# Design review: a minibinder for molybdopterin adenylyltransferase

The target is molybdopterin adenylyltransferase from the Terrabacteria group.

Target sequence: MLTAKVITVSDRSFCGEREDLSGPAVKNLLERAGYAVGAVEVLPDEQPRIESALIHAADEEKLALIVTTGGTGFAPRDVTPEATIKVCEKLAPGIPEAMRAASMQITPKACLSRAAAGIRGTSLIINLPGSPKGACENLQAVLEPIEHGIYILQGGKE

Starting minibinder: GLSVAEQTAQFFGLTLDEAREIMAEVDGDGREFAAFFRLLNNGDWDDPTKEEEARFLAFFRKVVAAIDELIARQQ

Computed backbone of the complex, before any changes:
Amino acid sequence: MLTAKVITVSDRSFCGEREDLSGPAVKNLLERAGYAVGAVEVLPDEQPRIESALIHAADEEKLALIVTTGGTGFAPRDVTPEATIKVCEKLAPGIPEAMRAASMQITPKACLSRAAAGIRGTSLIINLPGSPKGACENLQAVLEPIEHGIYILQGGKE
Amino acid sequence: GLSVAEQTAQFFGLTLDEAREIMAEVDGDGREFAAFFRLLNNGDWDDPTKEEEARFLAFFRKVVAAIDELIARQQ
């Protein structure tokens, strides 16, 4: 069974001003796809803390899939892609391309996403938008192909 | 667009048949699911009131609990 973690990046959710629906919605979707998913972790929009959480999930917990929600837009504090790029050994640009292509069918504003995806060790890291709708739509667009990619990353044959 | 059942299947990661079964169990006339998706799709979600947040979380949790029971029955 593949393991996953959801990290919500939101100053407002971290300080308690806003309830996090995006994290739980993504967790449910991953569970329906067959992942064993731990508790959602909530972080502020602070690059060093995001980097540390990604590194811990990949290196110490050795999770197969790590997804973030939030911090991928143009706001001054949006730094999730920068943290992701910093900690990944390889980038997987086709994943955000596929997510953006699917979202462009719904809204032209999808072109403003700065989402990244990459590989660290045997972990795949993917950035999702911060809204519950956007996060679930983006993840759905790539759920099937990333399962195969993770199988290969974990030592499978193809 | 998508029907309420199709939106339920997509958002919660269910087959269409599973979504219809969950909708019947949780919200027999479909009004709560329709309201949930209307607000989710409306763009007002960017800054919901505390009452809206609480209502959506309560409904979301109710639906997920019903899904967990459905999956358990299939095993």

All structures and binding outcomes here are computed predictions, not measurements.

## Helices 1 and 4 against the target's helices

Round 1 mutates the binder's phenylalanine 12 to aspartate and phenylalanine 60 to glutamate. Phe12, in helix 1, makes a backbone hydrogen bond to target Asn28, while Phe60, in helix 4, rests on target Leu21, Pro24 and Ala25. Under these mutations, predicted affinity drops sharply, and the starting design remains the reference. The variant cannot be placed reliably on the target. A carboxylate probably suits that nonpolar patch poorly, though either mutation could be responsible.

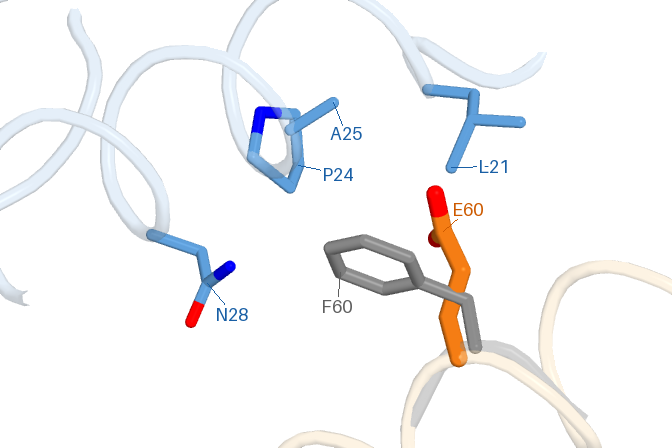
Phenylalanine 60 to glutamate, laid onto the reference pose by target Leu21, Pro24, Ala25 and Asn28, with the old side chain gray, the new one orange and target residues blue. Throughout, dashed lines are the polar contacts of just the one model drawn; a bond that most other predictions lack is treated as absent in the text.

Round 2 changes glutamine 10 to threonine in helix 1, where the Gln10 backbone hydrogen-bonds to target Gln140. The mutation has no appreciable effect on predicted binding and is not kept. Thr10 makes the same bond, presumably because a main-chain contact depends little on the side chain.

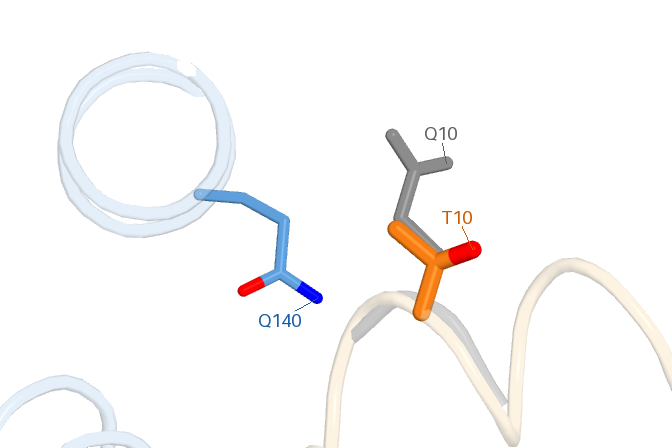
Glutamine 10 to threonine, beside target Gln140.

Round 3 pairs glycine 13 to serine with phenylalanine 60 to isoleucine. Gly13, in a loop, grazes target Leu29, Arg32 and Gln140, and Phe60 covers the nonpolar patch. It seems from the prediction that this variant binds far less strongly than the reference, which stays. No dependable binding mode emerges. Isoleucine may be a poor substitute for a broad ring, or the loop may need glycine's backbone freedom.

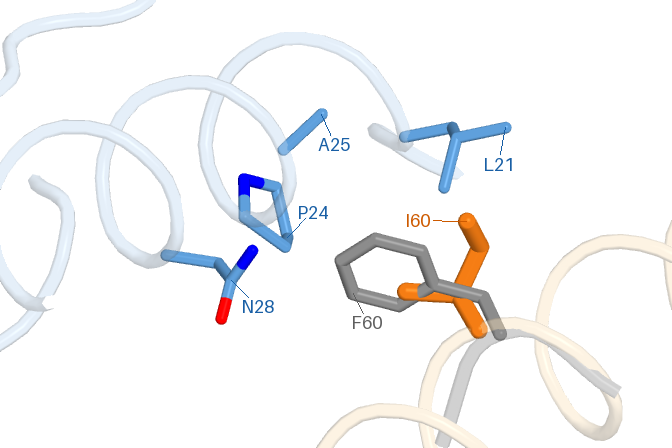
Phenylalanine 60 to isoleucine, laid onto the reference pose by target Leu21, Pro24, Ala25 and Asn28.

## The charged ends of helix 4

Round 4 mutates aspartate 68 to lysine and isoleucine 71 to glutamate. Asp68 forms a salt bridge with target Arg32, and Ile71 has no lasting target contact. Under this pair, predicted affinity goes up, and the variant becomes the reference.

Glu71 now lies against target Arg32 and takes over the salt bridge, while Lys68 just reaches target Glu31. Arg32 also gains a backbone hydrogen bond from binder Gly13 and a salt bridge from binder Glu18, although binder Leu40 leaves target Lys133. Moving the acid one turn along the helix plausibly lets more of the binder gather around the arginine, but neither mutation can be credited alone.

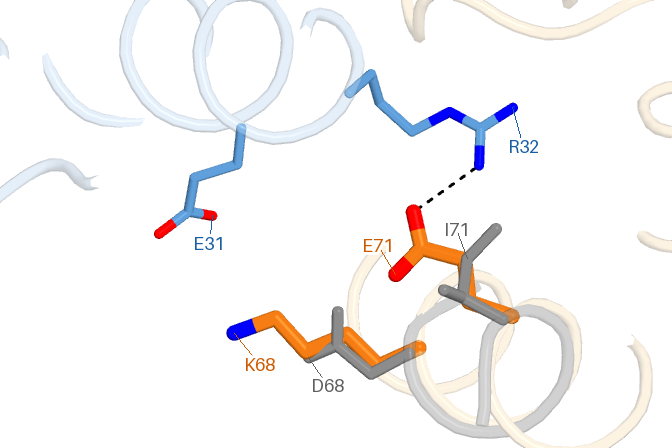
Aspartate 68 to lysine and isoleucine 71 to glutamate, with target Glu31 and Arg32.

Round 5 changes glutamate 53 to lysine and lysine 68 to aspartate. Glu53 lies against target Arg18 and Glu19, forming a salt bridge with the first and a hydrogen bond to the backbone of the second. Lys68 brushes target Glu31. The mutations are predicted to weaken binding greatly and are dropped. Lys53 still touches target Arg18, but sits near its positive charge and that of target Arg12. Asp68 regains target Arg32 while approaching the acidic Glu31, and binder Gly13, Asn41 and Lys50 lose contacts. Repulsion at either site is a likely cause.

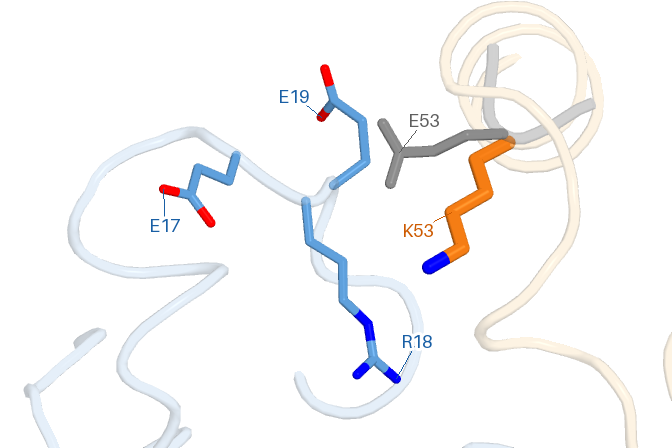
Glutamate 53 to lysine, with target Glu17, Arg18 and Glu19.

## The aromatic residues and helix 1

Round 6 combines phenylalanine 12 to leucine with lysine 50 to threonine. The Phe12 backbone bonds to target Asn28, and Lys50, in helix 4, hydrogen-bonds to the backbone of target Glu17. The modelled variant seems to bind much less strongly than the reference and is set aside. Its placement is too uncertain to assign contacts. The ring may help position helix 1, or threonine may be too short to reach the target's loop.

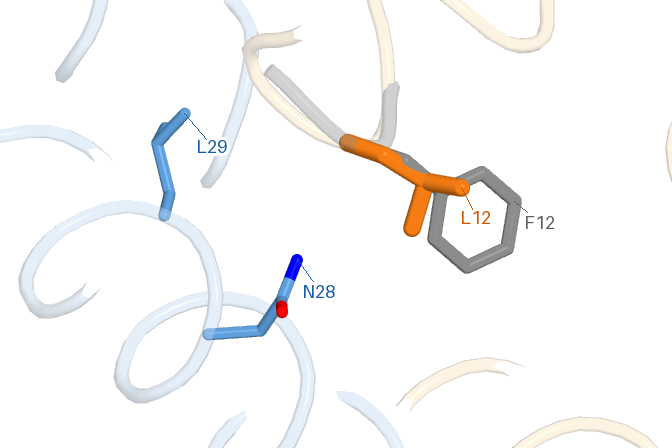
Phenylalanine 12 to leucine, near target Asn28 and Leu29.

Round 7 mutates phenylalanine 11 to glutamate and tryptophan 45 to aspartate. Phe11, in helix 1, nestles against target Ala25, Pro132 and Cys136. Trp45, in a loop, covers target Leu21 and Pro132 and bonds through its backbone to target Arg18. Under these mutations, computed affinity falls steeply, so neither is kept. No credible pose remains, probably because acids now replace rings that covered nonpolar surface.

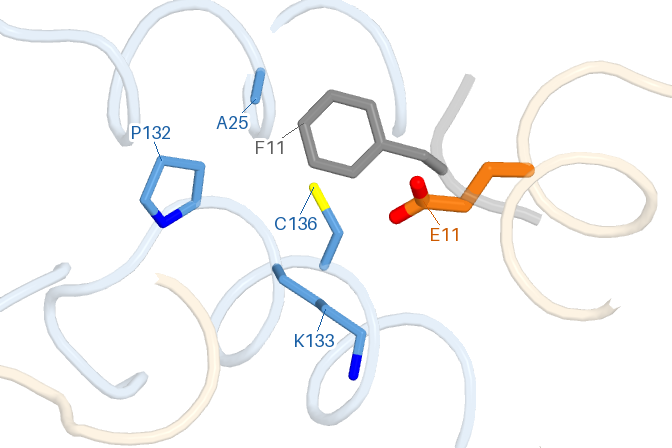
Phenylalanine 11 to glutamate, with target Ala25, Pro132, Lys133 and Cys136.

Round 8 changes only phenylalanine 36 to valine, in helix 3, where the ring touches target Leu21. The mutation severely weakens predicted binding and is rejected. Val36 makes no stable target contact. Binder Phe60 also comes off Leu21, and binder Glu53 stops packing against target Glu19. This suggests that the large side chain both covers Leu21 and helps seat helix 4.

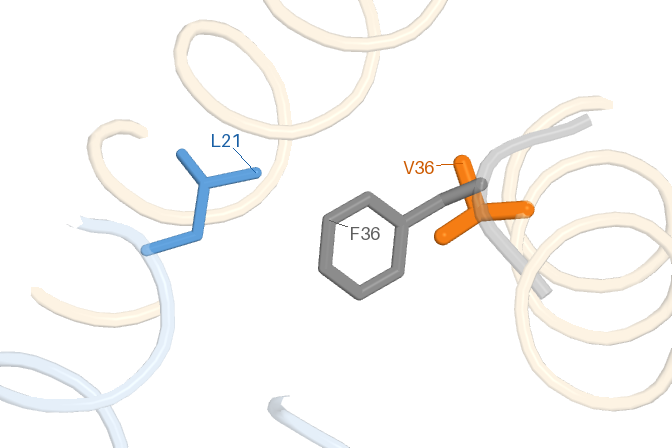
Phenylalanine 36 to valine, beside target Leu21.

Round 9 mutates valine 4 to leucine, at a helix 1 position with no regular target contact. The variant seems, in the prediction, to bind about as strongly as the reference, which is retained. Leu4 also stays off the target, which probably explains the tolerance. Binder Trp45 loses its packing against target Leu21 and Pro132 at no evident cost, a result the contacts do not explain.

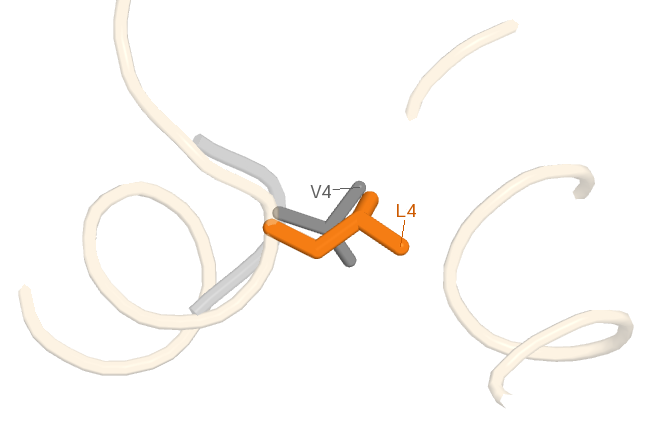
Valine 4 to leucine, with no target residue near enough to draw.

## Along the face of helix 4

Round 10 pairs valine 26 to isoleucine with valine 64 to serine. Val26, in helix 2, has no persistent target contact, whereas Val64 leans on target Asn28. Under the pair, predicted affinity goes down, and the reference stands. Ser64 loses Asn28 and binder Phe60 slips off target Leu21, although binder Leu40 and Phe56 pick up target Lys133 and Pro132, respectively. Serine may be too small or polar here, but an effect of Ile26 cannot be excluded.

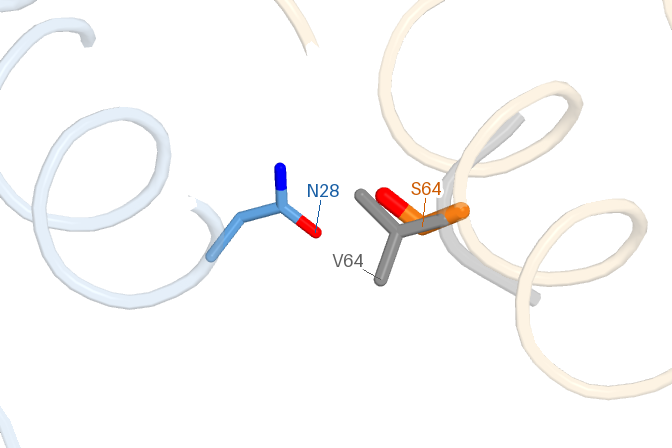
Valine 64 to serine, beside target Asn28.

Round 11 changes valine 64 to isoleucine at that same contact with target Asn28. The mutation leaves predicted binding essentially unchanged and is not adopted. Ile64 packs against the same residue, so the extra carbon apparently fits without adding anything useful.

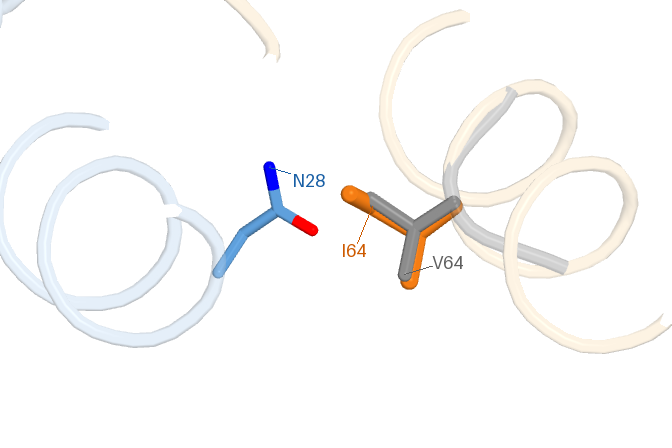
Valine 64 to isoleucine, beside target Asn28.

Round 12 mutates lysine 68 to glycine, where Lys68 only skims target Glu31. It seems that the modelled variant binds less strongly than the reference, so the lysine stays. Gly68 holds no target contact, and binder Asn41 no longer packs against target Lys133. Glycine may loosen the helix, and it also removes a charge that could attract Glu31.

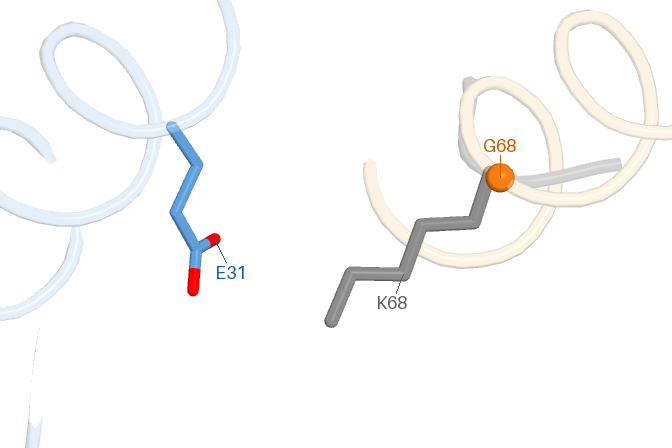
Lysine 68 to glycine, near target Glu31.

Round 13 changes glutamate 53 to glutamine. Glu53 touches target Arg18 and Glu19, pairing with the arginine's charge and bonding to the Glu19 backbone. Under this mutation, predicted affinity rises, and Gln53 joins Lys68 and Glu71 in the new reference.

Gln53 gives up the salt bridge but keeps the packing and the hydrogen bond. Binder Trp45 gains a bond to the backbone of target Glu19, and binder Asp46 gains a salt bridge with target Arg12, while binder Lys50 loses its bond to target Glu17. A neutral amide may suit a target loop that carries both charges, since an acid sits next to Glu19 and a base next to the arginines.

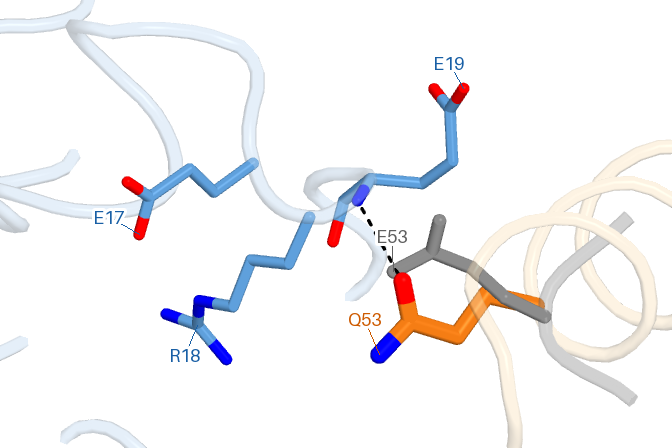
Glutamate 53 to glutamine, with target Glu17, Arg18 and Glu19.

## The binder's loops and their neighbouring helices

Round 14 combines two loop mutations, glycine 13 to proline and aspartate 46 to leucine. The Gly13 backbone bonds to target Arg32, and Asp46 forms salt bridges with target Arg12 and Arg18. Together they are predicted to weaken binding drastically, and both are discarded. The variant finds no convincing position on the target. Proline may distort its loop, and leucine cannot pair with arginine's charge, so either could be the cause.

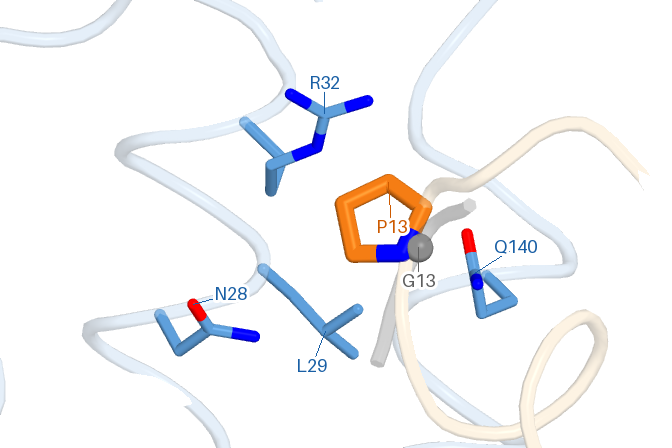
Glycine 13 to proline, laid onto the reference pose by target Asn28, Leu29, Arg32 and Gln140.

Round 15 mutates asparagine 41 to glutamine and tryptophan 45 to leucine. Asn41, in helix 3, lightly touches target Lys133. Trp45 spans target Leu21 and Pro132 and bonds to the Glu19 backbone. In the prediction, the variant appears to bind less strongly than the reference and is not kept. Gln41 stays marginal. Leu45 keeps Pro132 and makes a backbone bond to target Arg18, but loses Leu21 and Glu19. Binder Phe36 leaves Leu21 too, and binder Asp46 loses its salt bridges. Fresh contacts from binder Leu40, Asp47 and Phe56 apparently do not compensate. The missing indole is the likelier cause, though it is not isolated.

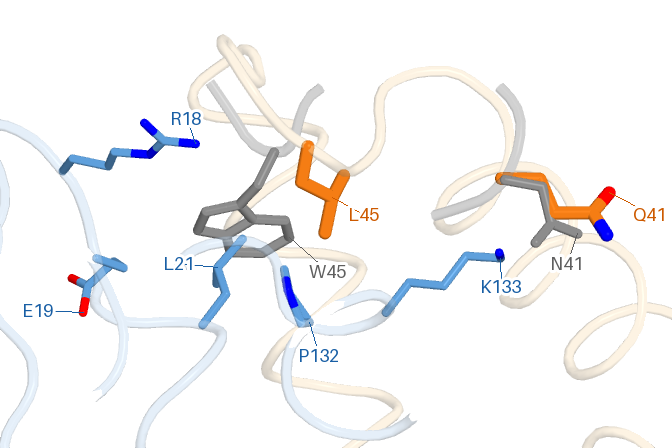
Tryptophan 45 to leucine and asparagine 41 to glutamine, with target Arg18, Glu19, Leu21, Pro132 and Lys133.

Round 16 changes aspartate 46 to threonine and isoleucine 67 to valine. Asp46 pairs with target Arg12 and Arg18, and Ile67, in helix 4, lies against target Arg32. Under these mutations, computed affinity declines, leaving the reference in place. Thr46 still touches Arg18 but forms no salt bridges, while Val67 keeps Arg32. That points to the lost charge, although the smaller valine may contribute.

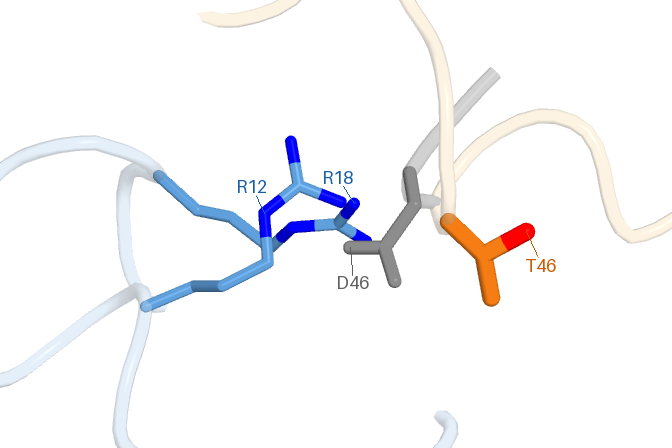
Aspartate 46 to threonine, with target Arg12 and Arg18.

Round 17 pairs phenylalanine 36 to histidine with leucine 57 to alanine. Both original residues contact target Leu21, and Leu57, in helix 4, also meets target Glu19. The pair greatly weakens modelled binding and is dropped. His36 has no settled target contact, and Ala57 retains only Glu19. Binder Trp45 loses its hydrogen bond and Asp46 its salt bridges, while binder Phe11, Asp47 and Phe56 gain contacts. Poorer packing around Leu21 is the probable cause, even with Phe56 now touching it.

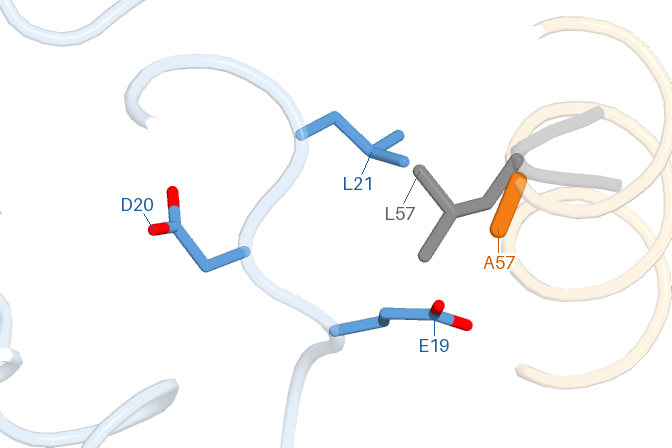
Leucine 57 to alanine, with target Glu19, Asp20 and Leu21.

Round 18 mutates asparagine 41 to glycine and lysine 50 to glycine. Asn41 grazes target Lys133, while Lys50 in this reference bonds to the backbone of target Gly16 and rests on target Glu19. The computed variant seems to bind far less strongly than the reference and is set aside. Gly41 still grazes Lys133, but Gly50 lets go of the target. That loss may be compounded by glycine destabilising both helices.

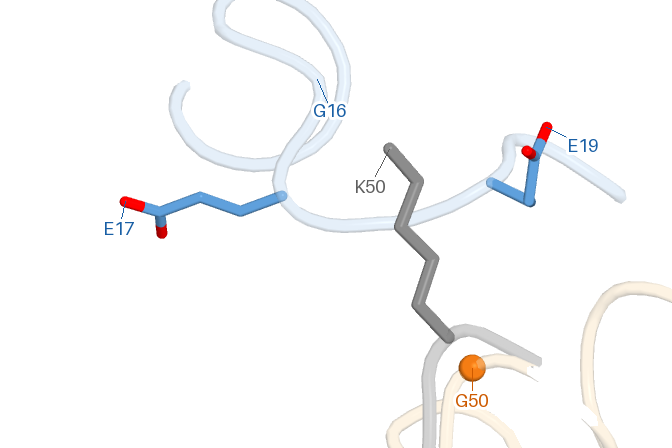
Lysine 50 to glycine, with target Gly16, Glu17 and Glu19.

Round 19 changes phenylalanine 36 to glutamate and lysine 50 to tyrosine. Phe36 sits on target Leu21, and Lys50 contacts target Gly16 and Glu19. Under the pair, predicted affinity goes down sharply, and the reference is unchanged. The bound arrangement is too uncertain to read. A charge beside Leu21 is probably costly, and tyrosine may be a poor replacement for lysine beside the acidic Glu19.

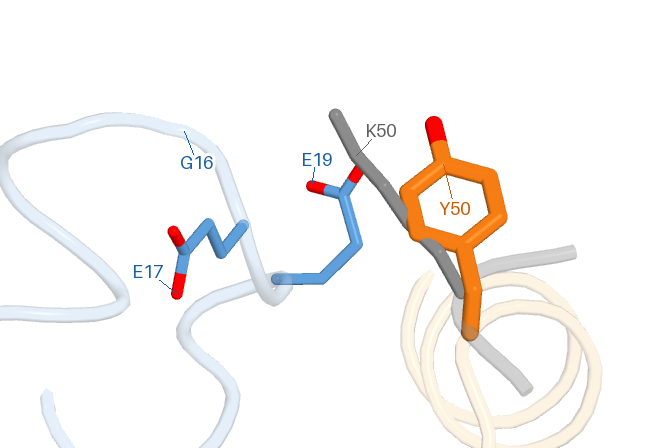
Lysine 50 to tyrosine, laid onto the reference pose by target Gly16, Glu17 and Glu19.

## The whole interface

The best design overall is the round 13 variant, carrying glutamate 53 to glutamine, aspartate 68 to lysine and isoleucine 71 to glutamate. It is predicted to bind far better than the start, through a confidently modelled interface in which Lys68 forms a salt bridge with target Glu31.

Final sequence: GLSVAEQTAQFFGLTLDEAREIMAEVDGDGREFAAFFRLLNNGDWDDPTKEEQARFLAFFRKVVAAIKELEARQQ

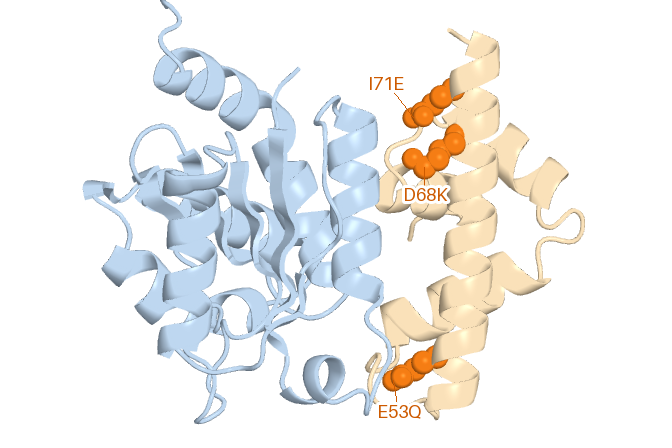
The final complex, with the target pale blue, the binder pale orange and the side chains that differ from the start as orange spheres.

The predictions favor large nonpolar side chains over target Leu21, Pro24, Ala25 and Pro132, supplied chiefly by binder Phe11, Phe36, Trp45, Leu57 and Phe60. The evidence is clearest for Phe36, since the others change only in paired mutations. Beside this core, position 64 accepts valine or isoleucine, and the predictions support keeping Phe12 and Gly13, whose backbones bond to the target. Positions 4 and 10 tolerate the substitutions tried.

At one edge, the predictions favor an acid at binder position 46 for target Arg12 and Arg18, lysine at 50 for the target's loop, and neutral glutamine at 53. At the other, they favor Lys68 and Glu71 together, facing target Glu31 and Arg32, with binder Ile67 and Glu18 also engaging the arginine. They argue against charged or smaller residues in the nonpolar core, like charges facing each other, and glycine in the interface helices.